# Nanobody variants against a bacterial plasmid stabilization protein

The target is a bacterial plasmid stabilization protein: MKVKIDKSFEKDTKKVKDKKLLAKVADVIEQVQSSENNRGIKNLKKLKGSHNCYRIRVGEYRIGIIIEGEMVEFIRFLPRKNVYDQFP

The starting nanobody, numbered sequentially along its chain, is: EVQLVESGGGVVQPGGSLRLSCAASGFILRYSRVYWYRQAAGIERELIASIGLRDPTNYVDSVKGRFTISRDNSENTMYLQMNSLRAEDTGLYYCAKTNRLKKRPSDSPEDMDYWGQGTLVTVSS

Structure prediction before any mutation:
Amino acid sequence: MKVKIDKSFEKDTKKVKDKKLLAKVADVIEQVQSSENNRGIKNLKKLKGSHNCYRIRVGEYRIGIIIEGEMVEFIRFLPRKNVYDQFP
Amino acid sequence: EVQLVESGGGVVQPGGSLRLSCAASGFILRYSRVYWYRQAAGIERELIASIGLRDPTNYVDSVKGRFTISRDNSENTMYLQMNSLRAEDTGLYYCAKTNRLKKRPSDSPEDMDYWGQGTLVTVSS
Repeated sequence: MKVKIDKSFEKDTKKVKDKKLLAKVADVIEQVQSSENNRGIKNLKKLKGSHNCYRIRVGEYRIGIIIEGEMVEFIRFLPRKNVYDQFP
Repeated sequence: EVQLVESGGGVVQPGGSLRLSCAASGFILRYSRVYWYRQAAGIERELIASIGLRDPTNYVDSVKGRFTISRDNSENTMYLQMNSLRAEDTGLYYCAKTNRLKKRPSDSPEDMDYWGQGTLVTVSS
């Protein structure tokens, strides 16, 4: 699938001091690029109330994404408690 | 498909400067560790610089203070600014990366999964 990185995702990931957590984020991005469709994306869940919005679980964090066709846009990287309030 | 395309090589006098570019496609540069290698005639490719996930940079001692690696994430392009060039800097310059899904992070050239075609730098008087 094709990946785009939103500026807000870049800002969220710049705050990450934990190198192991940031490496997991990089693994997720490459896994999404290598996937043919949504079924190949691990830990994916659709968010109700928002069109084409999903989250990917990464430990205590969530990656907020938008999926349109073959395009996946990475929007936010937030603690699990914040994703429903701040994403989209 | 992952592709790396080097450019900016040329002929320069000792003490001169060149800026090399590595245009990336098929992956996101910002979230990758990417490398510059060089190969002089009859010698194995040697690591000269790398840039990682949070913009950490590493240089081989022979280029420290003279070369600067950087990237422009909006252009998905990595750069190598080379200043105070010497004759021993002559060679073919490559950019490279590993495949993170194989879980084999290494800076050895035999562990690189993707290479560009190389761009020639000649330093001569």

All structures and binding effects described here are computed predictions, not measurements.

## p.Arg100Ser

Serine replaces Arg100 in the binder's CDR3. The starting design has no reliably predicted placement on the target, so the arginine has no assignable contacts.

The mutant ranks lower, and the starting design remains the current lead. Its placement is also uncertain, leaving no contacts to explain the difference.

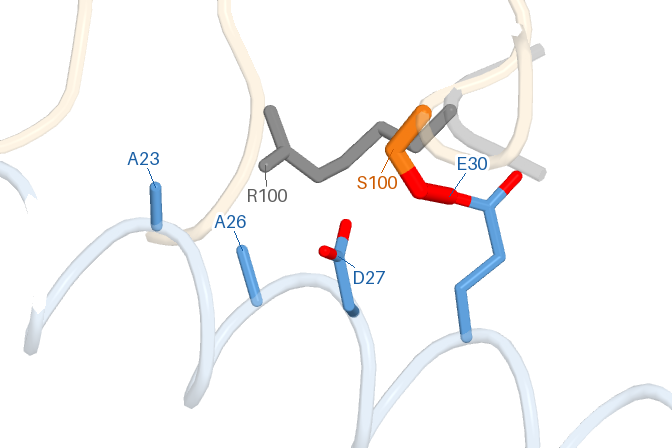
The p.Arg100Ser change, with the old side chain in gray, the new one in orange, and target Ala23, Ala26, Asp27 and Glu30 in blue. Throughout, dashed lines are the polar contacts of just the one model drawn; the text counts only contacts that most of the models share.

## p.Thr98Lys

Thr98, another CDR3 residue whose contacts cannot be assigned, becomes lysine.

The modelled interaction gets much stronger, and this mutant becomes the current lead. The nanobody now adopts a well-defined position, although Lys98 makes no consistent contact with the target. The benefit may be indirect, perhaps through the shape of CDR3.

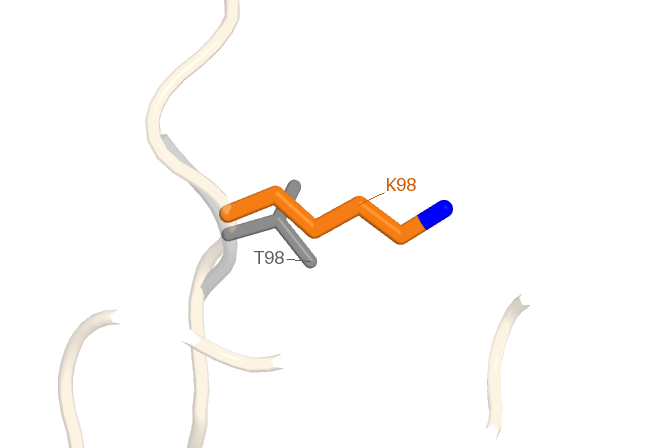
The p.Thr98Lys change, with no target residue near enough to be drawn.

## p.Lys97His

Binder Lys97, in CDR3, forms a salt bridge with Glu30 on a target helix. Here it becomes histidine.

This mutant ranks far below the current lead. His97 only grazes Glu30, and binder Arg100 also loses its contacts with that glutamate, although binder Asn99 gains a hydrogen bond to it. Histidine is shorter than lysine and mostly neutral, so it probably cannot supply the same charge pairing.

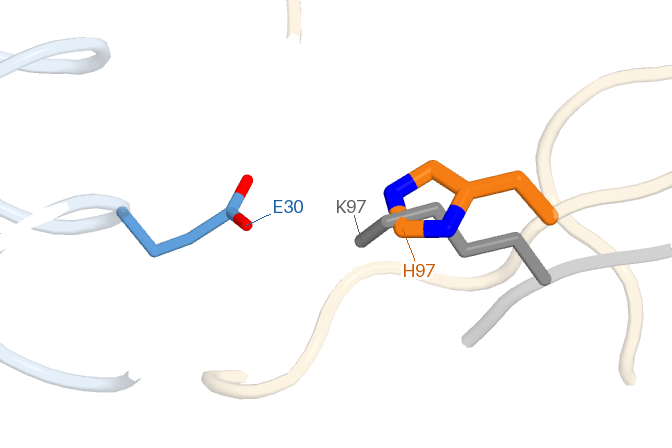
The p.Lys97His change beside target Glu30.

## p.Leu101Gln

Glutamine takes the place of Leu101, a CDR3 residue that rests against target Gln31.

The result is a much weaker modelled interaction, and the nanobody can no longer be placed reliably. Glutamine is similar in size to leucine but polar, which suggests that nonpolar packing matters at this position.

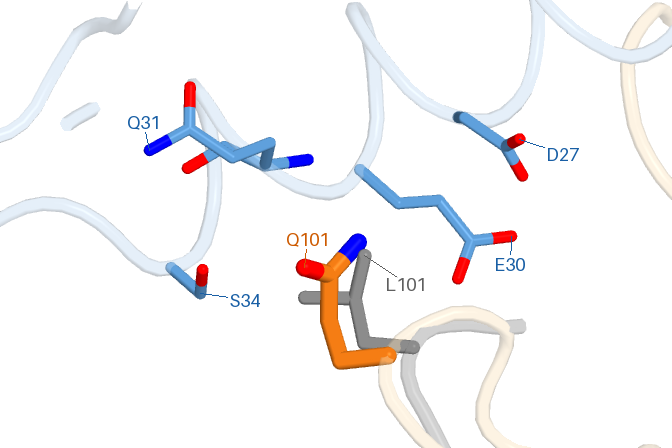
The p.Leu101Gln change with target Asp27, Glu30, Gln31 and Ser34.

## p.Arg54Met

In CDR2, Arg54 is changed to methionine. The arginine donates hydrogen bonds to the backbone of target loop residues Val16 and Lys17 and lies against target Leu22, with its charge near that of Lys17.

The mutant ranks higher and is carried forward as the current lead. Met54 nestles against target Lys17, Lys19 and Leu22, while binder Leu101 adds contact with target Glu30. A neutral, flexible side chain can lie along the hydrocarbon stems of lysines without repulsion, which plausibly outweighs the lost hydrogen bonds.

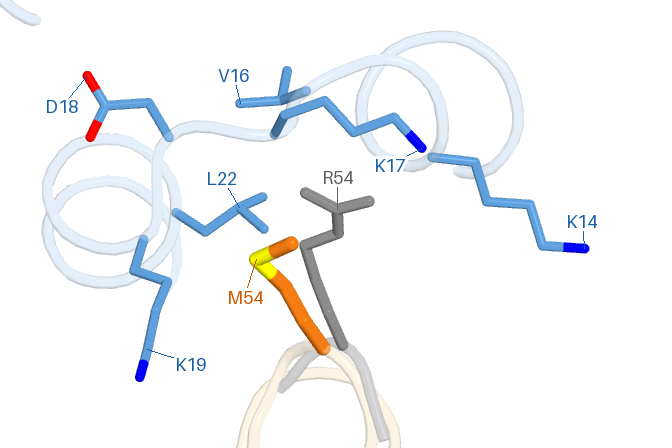
The p.Arg54Met change among target residues including Val16, Lys17, Lys19 and Leu22.

## p.Ile28Thr

Ile28 in CDR1 makes a hydrophobic contact with Ile5 on a target strand. This mutant has threonine instead.

The modelled interaction weakens sharply. Thr28 still touches Ile5, so the contacts alone do not account for the loss. One possibility is that the smaller, more polar side chain covers this nonpolar surface less well.

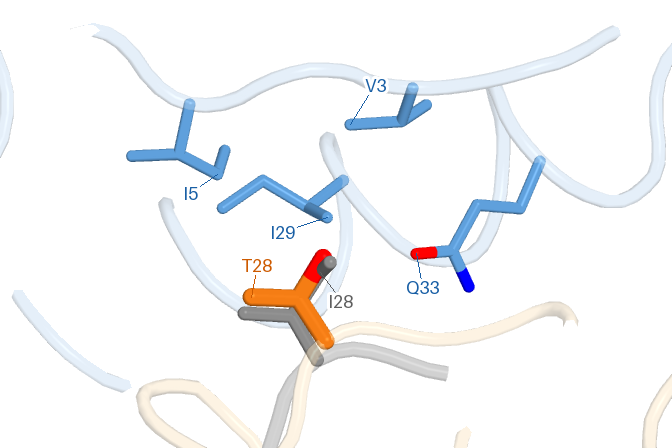
The p.Ile28Thr change with target Val3, Ile5, Ile29 and Gln33.

## p.Leu101Arg

Binder Leu101, which now lies against both Glu30 and Gln31 of the target, becomes arginine.

The mutant ranks far lower. Arg101 finds no lasting partner, and the salt bridge between binder Lys103 and target Asp27 disappears. As with glutamine, a polar side chain seems a poor substitute for leucine's packing, even when its charge complements nearby acids.

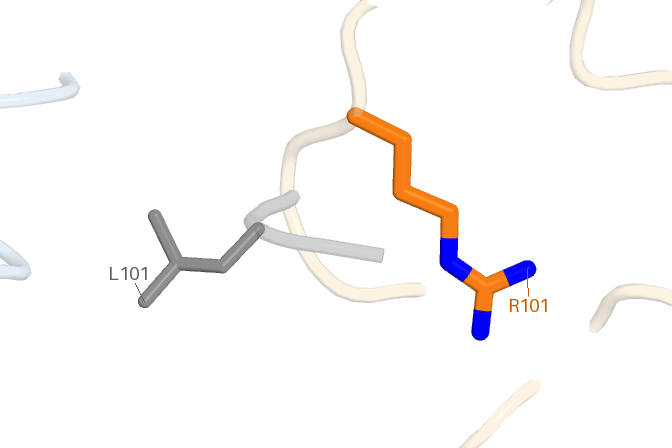
The p.Leu101Arg change, with the old binder laid onto the new pose and no target residue close enough to draw.

## p.Asn99Tyr

Tyrosine replaces Asn99, a CDR3 residue that only brushes target Glu30.

The modelled interaction becomes much weaker. Tyr99 does pack against Glu30 and form a hydrogen bond with target Ser34, and binder Leu53 gains contact with target Ala23. However, binder Leu101 shifts from target Glu30 to Asp27. The ring may disturb the fit of its loop at a cost that the added contacts do not repay.

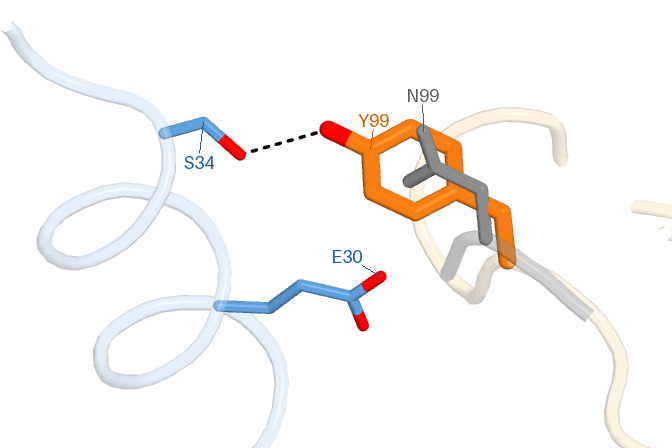
The p.Asn99Tyr change with target Glu30 and Ser34.

## p.Arg100Trp

Binder Arg100 becomes tryptophan. In the current lead, the arginine forms a salt bridge with target Asp27, donates a hydrogen bond to the backbone of target Ala23, and lies across target Ala26 and Glu30. Its own backbone also hydrogen-bonds to Glu30.

The change sends the design far down the ranking, and no dependable binding arrangement emerges. A rigid, uncharged indole presumably cannot reproduce arginine's combination of reach, charge and hydrogen bonding.

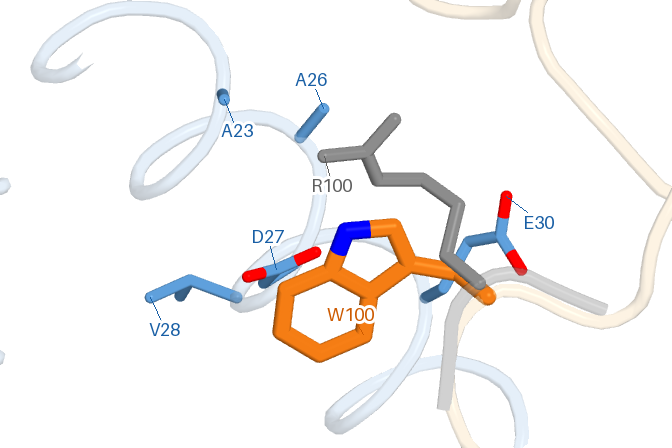
The p.Arg100Trp mutant laid onto the earlier design's pose, with target Ala23, Ala26, Asp27, Val28 and Glu30.

## p.Arg30Tyr

In CDR1, Arg30 packs against target Glu10 and forms a salt bridge with it, while sitting near the like charge of target Lys14. It is changed to tyrosine.

The modelled interaction gets weaker. Tyr30 leans on Lys14 instead of Glu10, and binder Asp55 gains a salt bridge with target Lys19. The pairing with Glu10 appears to be worth more than relief from the neighboring positive charge.

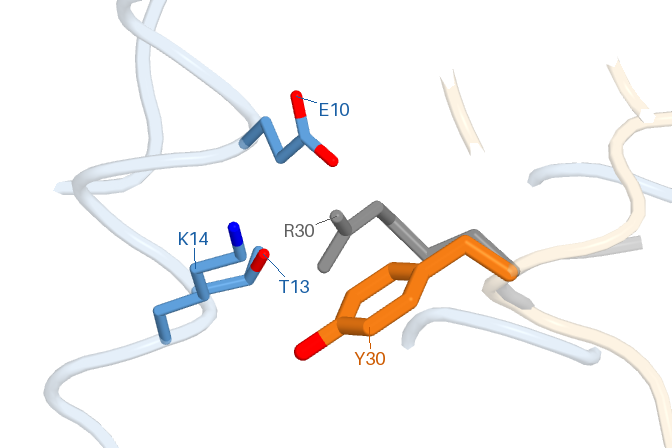
The p.Arg30Tyr change with target Glu10, Thr13 and Lys14.

## p.Tyr31Phe

Tyr31 in CDR1 sits among target Ile5, Phe9, Thr13, Ala26 and Ile29 and forms a hydrogen bond with Thr13. Changing it to phenylalanine removes its hydroxyl group.

This mutant ranks much lower. Phe31 retains most of the packing but loses the hydrogen bond and the Ile5 contact. Binder Arg30 now bonds to Thr13 and stops packing against target Glu10. The hydroxyl probably both satisfies a polar partner and positions the ring.

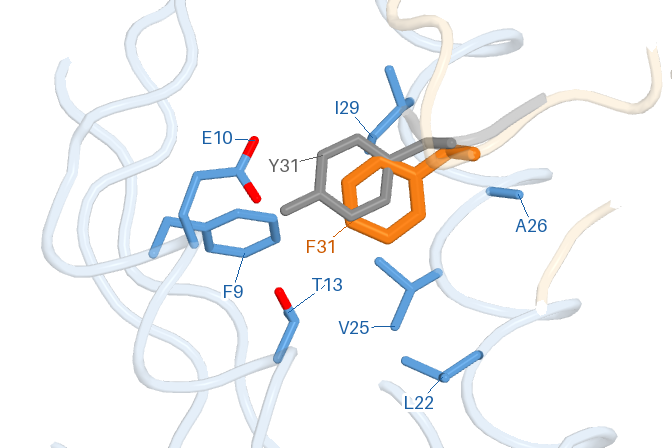
The p.Tyr31Phe change among target residues including Phe9, Thr13, Ala26 and Ile29.

## p.Tyr31Val

The same binder tyrosine, with its broad packing and its hydrogen bond to target Thr13, is replaced by valine.

A much weaker modelled interaction follows, with the nanobody's position left unresolved. Valine has neither ring nor hydroxyl and is likely too short to fill the space that tyrosine occupies.

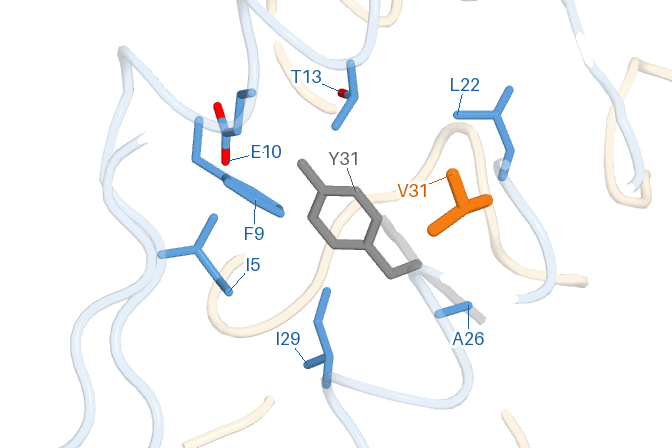
The p.Tyr31Val change among target residues including Ile5, Phe9, Thr13, Ala26 and Ile29.

## p.Pro56Asp

Aspartate replaces Pro56, a CDR2 residue with no persistent target contact.

The modelled interaction gets stronger, making this mutant the current lead. Asp56 rests against target Lys19 and forms a salt bridge with it, and binder Leu53 gains contact with target Ala23. The new charge pair is the likely benefit, even though the positive binder Arg33 now also lies near Lys19.

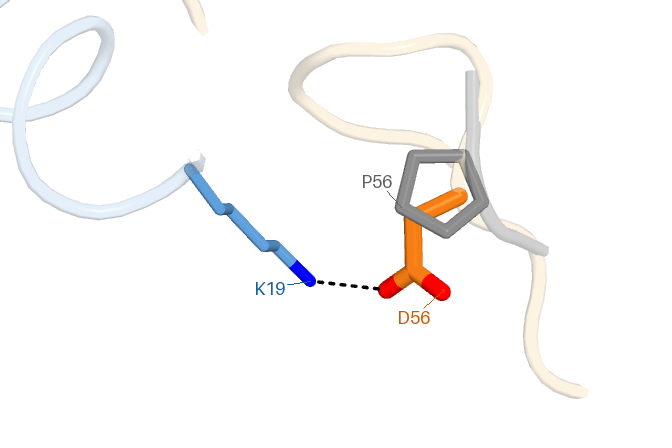
The p.Pro56Asp change beside target Lys19.

## p.Phe27Asn

Phe27 in CDR1 makes only glancing contact with target Gln33. Here it becomes asparagine.

The mutant ranks below the current lead. Asn27 lightly touches target Ile5 and Glu10, and its neighbors rearrange. Binder Gly26 trades its hydrogen bond to target Gln33 for one to the backbone of Ile5, binder Ile28 loses its packing against Ile5, and binder Tyr31 adds contacts with target Leu22 and Val25. The phenylalanine may therefore serve mainly to hold CDR1 in shape.

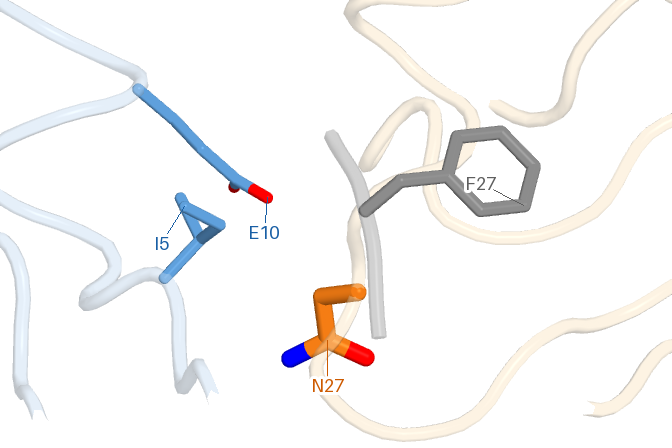
The p.Phe27Asn change with target Ile5 and Glu10, the old binder laid onto the new pose.

## p.Asp56Glu

Binder Asp56, which packs and pairs with target Lys19, is lengthened to glutamate.

The modelled interaction is essentially unchanged, and the current lead keeps aspartate. Glu56 preserves the salt bridge without the packing, suggesting that negative charge matters more here than exact length.

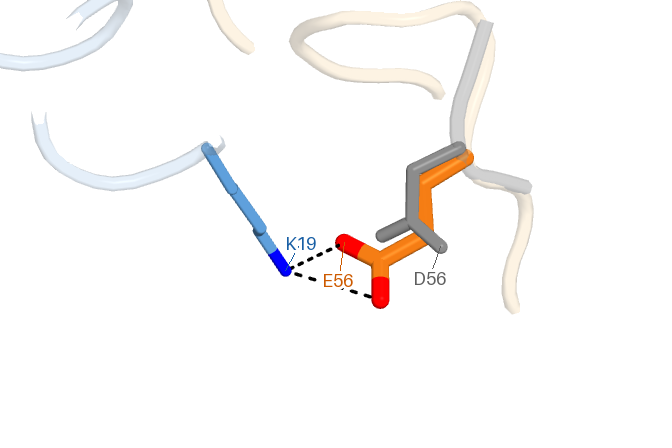
The p.Asp56Glu change beside target Lys19.

## p.Leu29Ile

Leu29 in CDR1 has no regular contact with the target and is exchanged for its isomer, isoleucine.

The two designs rank about level, so leucine stays. Ile29 likewise has no steady partner. Packing is lost between binder Arg30 and target Glu10 and between binder Leu53 and target Ala23, while Arg30 no longer sits near target Lys14. These shifts may be minor or may offset one another.

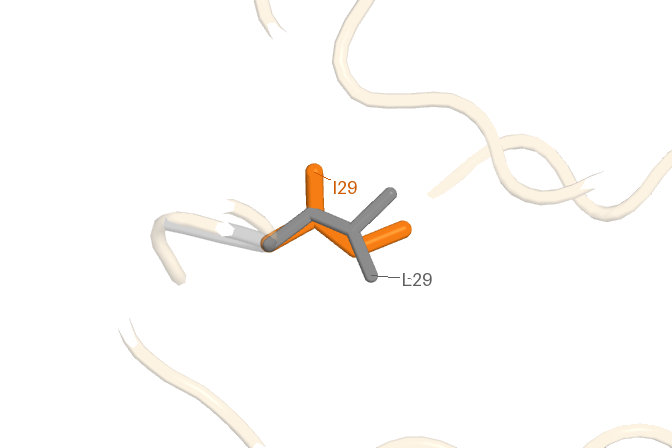
The p.Leu29Ile change, with no target residue near enough to be drawn.

## p.Arg100Tyr

Tyrosine replaces binder Arg100, which bonds to the backbone of target Ala23, pairs with target Asp27, and covers target Ala26 and Glu30.

The mutant ranks far lower and cannot be placed on the target with confidence. Serine, tryptophan and tyrosine all fall short of arginine here, which points to a need for its charge and hydrogen-bonding reach more than for bulk.

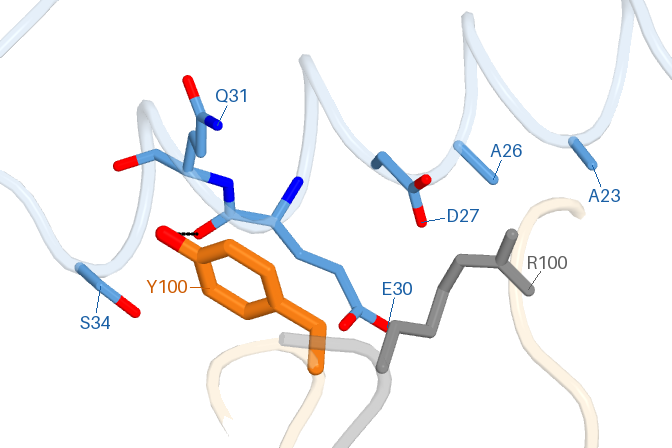
The p.Arg100Tyr change among target residues including Ala23, Ala26, Asp27 and Glu30.

## The resulting design and the target's preferences

The best design overall carries p.Thr98Lys, p.Arg54Met and p.Pro56Asp. It ranks far above the start and has a confidently predicted interface.

Its sequence is: EVQLVESGGGVVQPGGSLRLSCAASGFILRYSRVYWYRQAAGIERELIASIGLMDDTNYVDSVKGRFTISRDNSENTMYLQMNSLRAEDTGLYYCAKKNRLKKRPSDSPEDMDYWGQGTLVTVSS

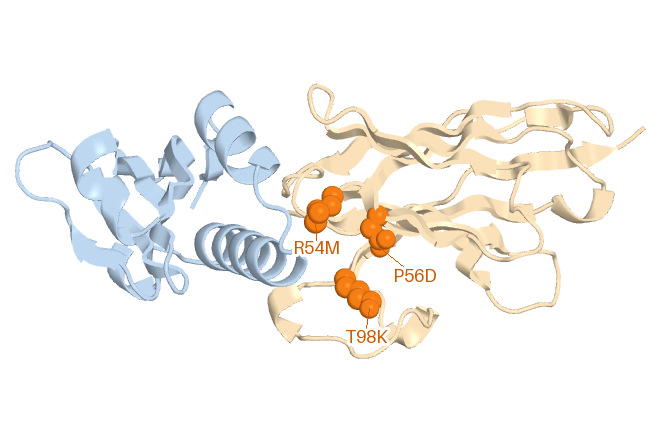
The whole final complex, with the target in pale blue, the binder in pale orange, and the side chains that differ from the start as orange spheres.

The predictions favor a binder that matches three kinds of target surface. At the largely nonpolar patch around target Ile5, Phe9, Ala26 and Ile29, they favor CDR1 with isoleucine at position 28 and tyrosine at 31, its hydroxyl reaching target Thr13. Beside target Glu10, arginine is preferred to tyrosine at binder position 30.

At the acidic helix face bearing target Asp27 and Glu30, they favor long, positive side chains at binder positions 97 and 100, with nonpolar leucine at 101. Binder Lys103 adds a salt bridge here, though it is not itself varied. Around the basic target residues Lys17 and Lys19, the preference is for neutral packing from methionine at binder position 54 and either acidic residue at 56.

The predictions also favor keeping binder Phe27 and Lys98, which seem to support the interface indirectly. They disfavor polar replacements at binder positions 28 and 101, loss of the hydroxyl or ring at 31, loss of charge at 97 or 100, and the aromatic side chains tried at 99 and 100.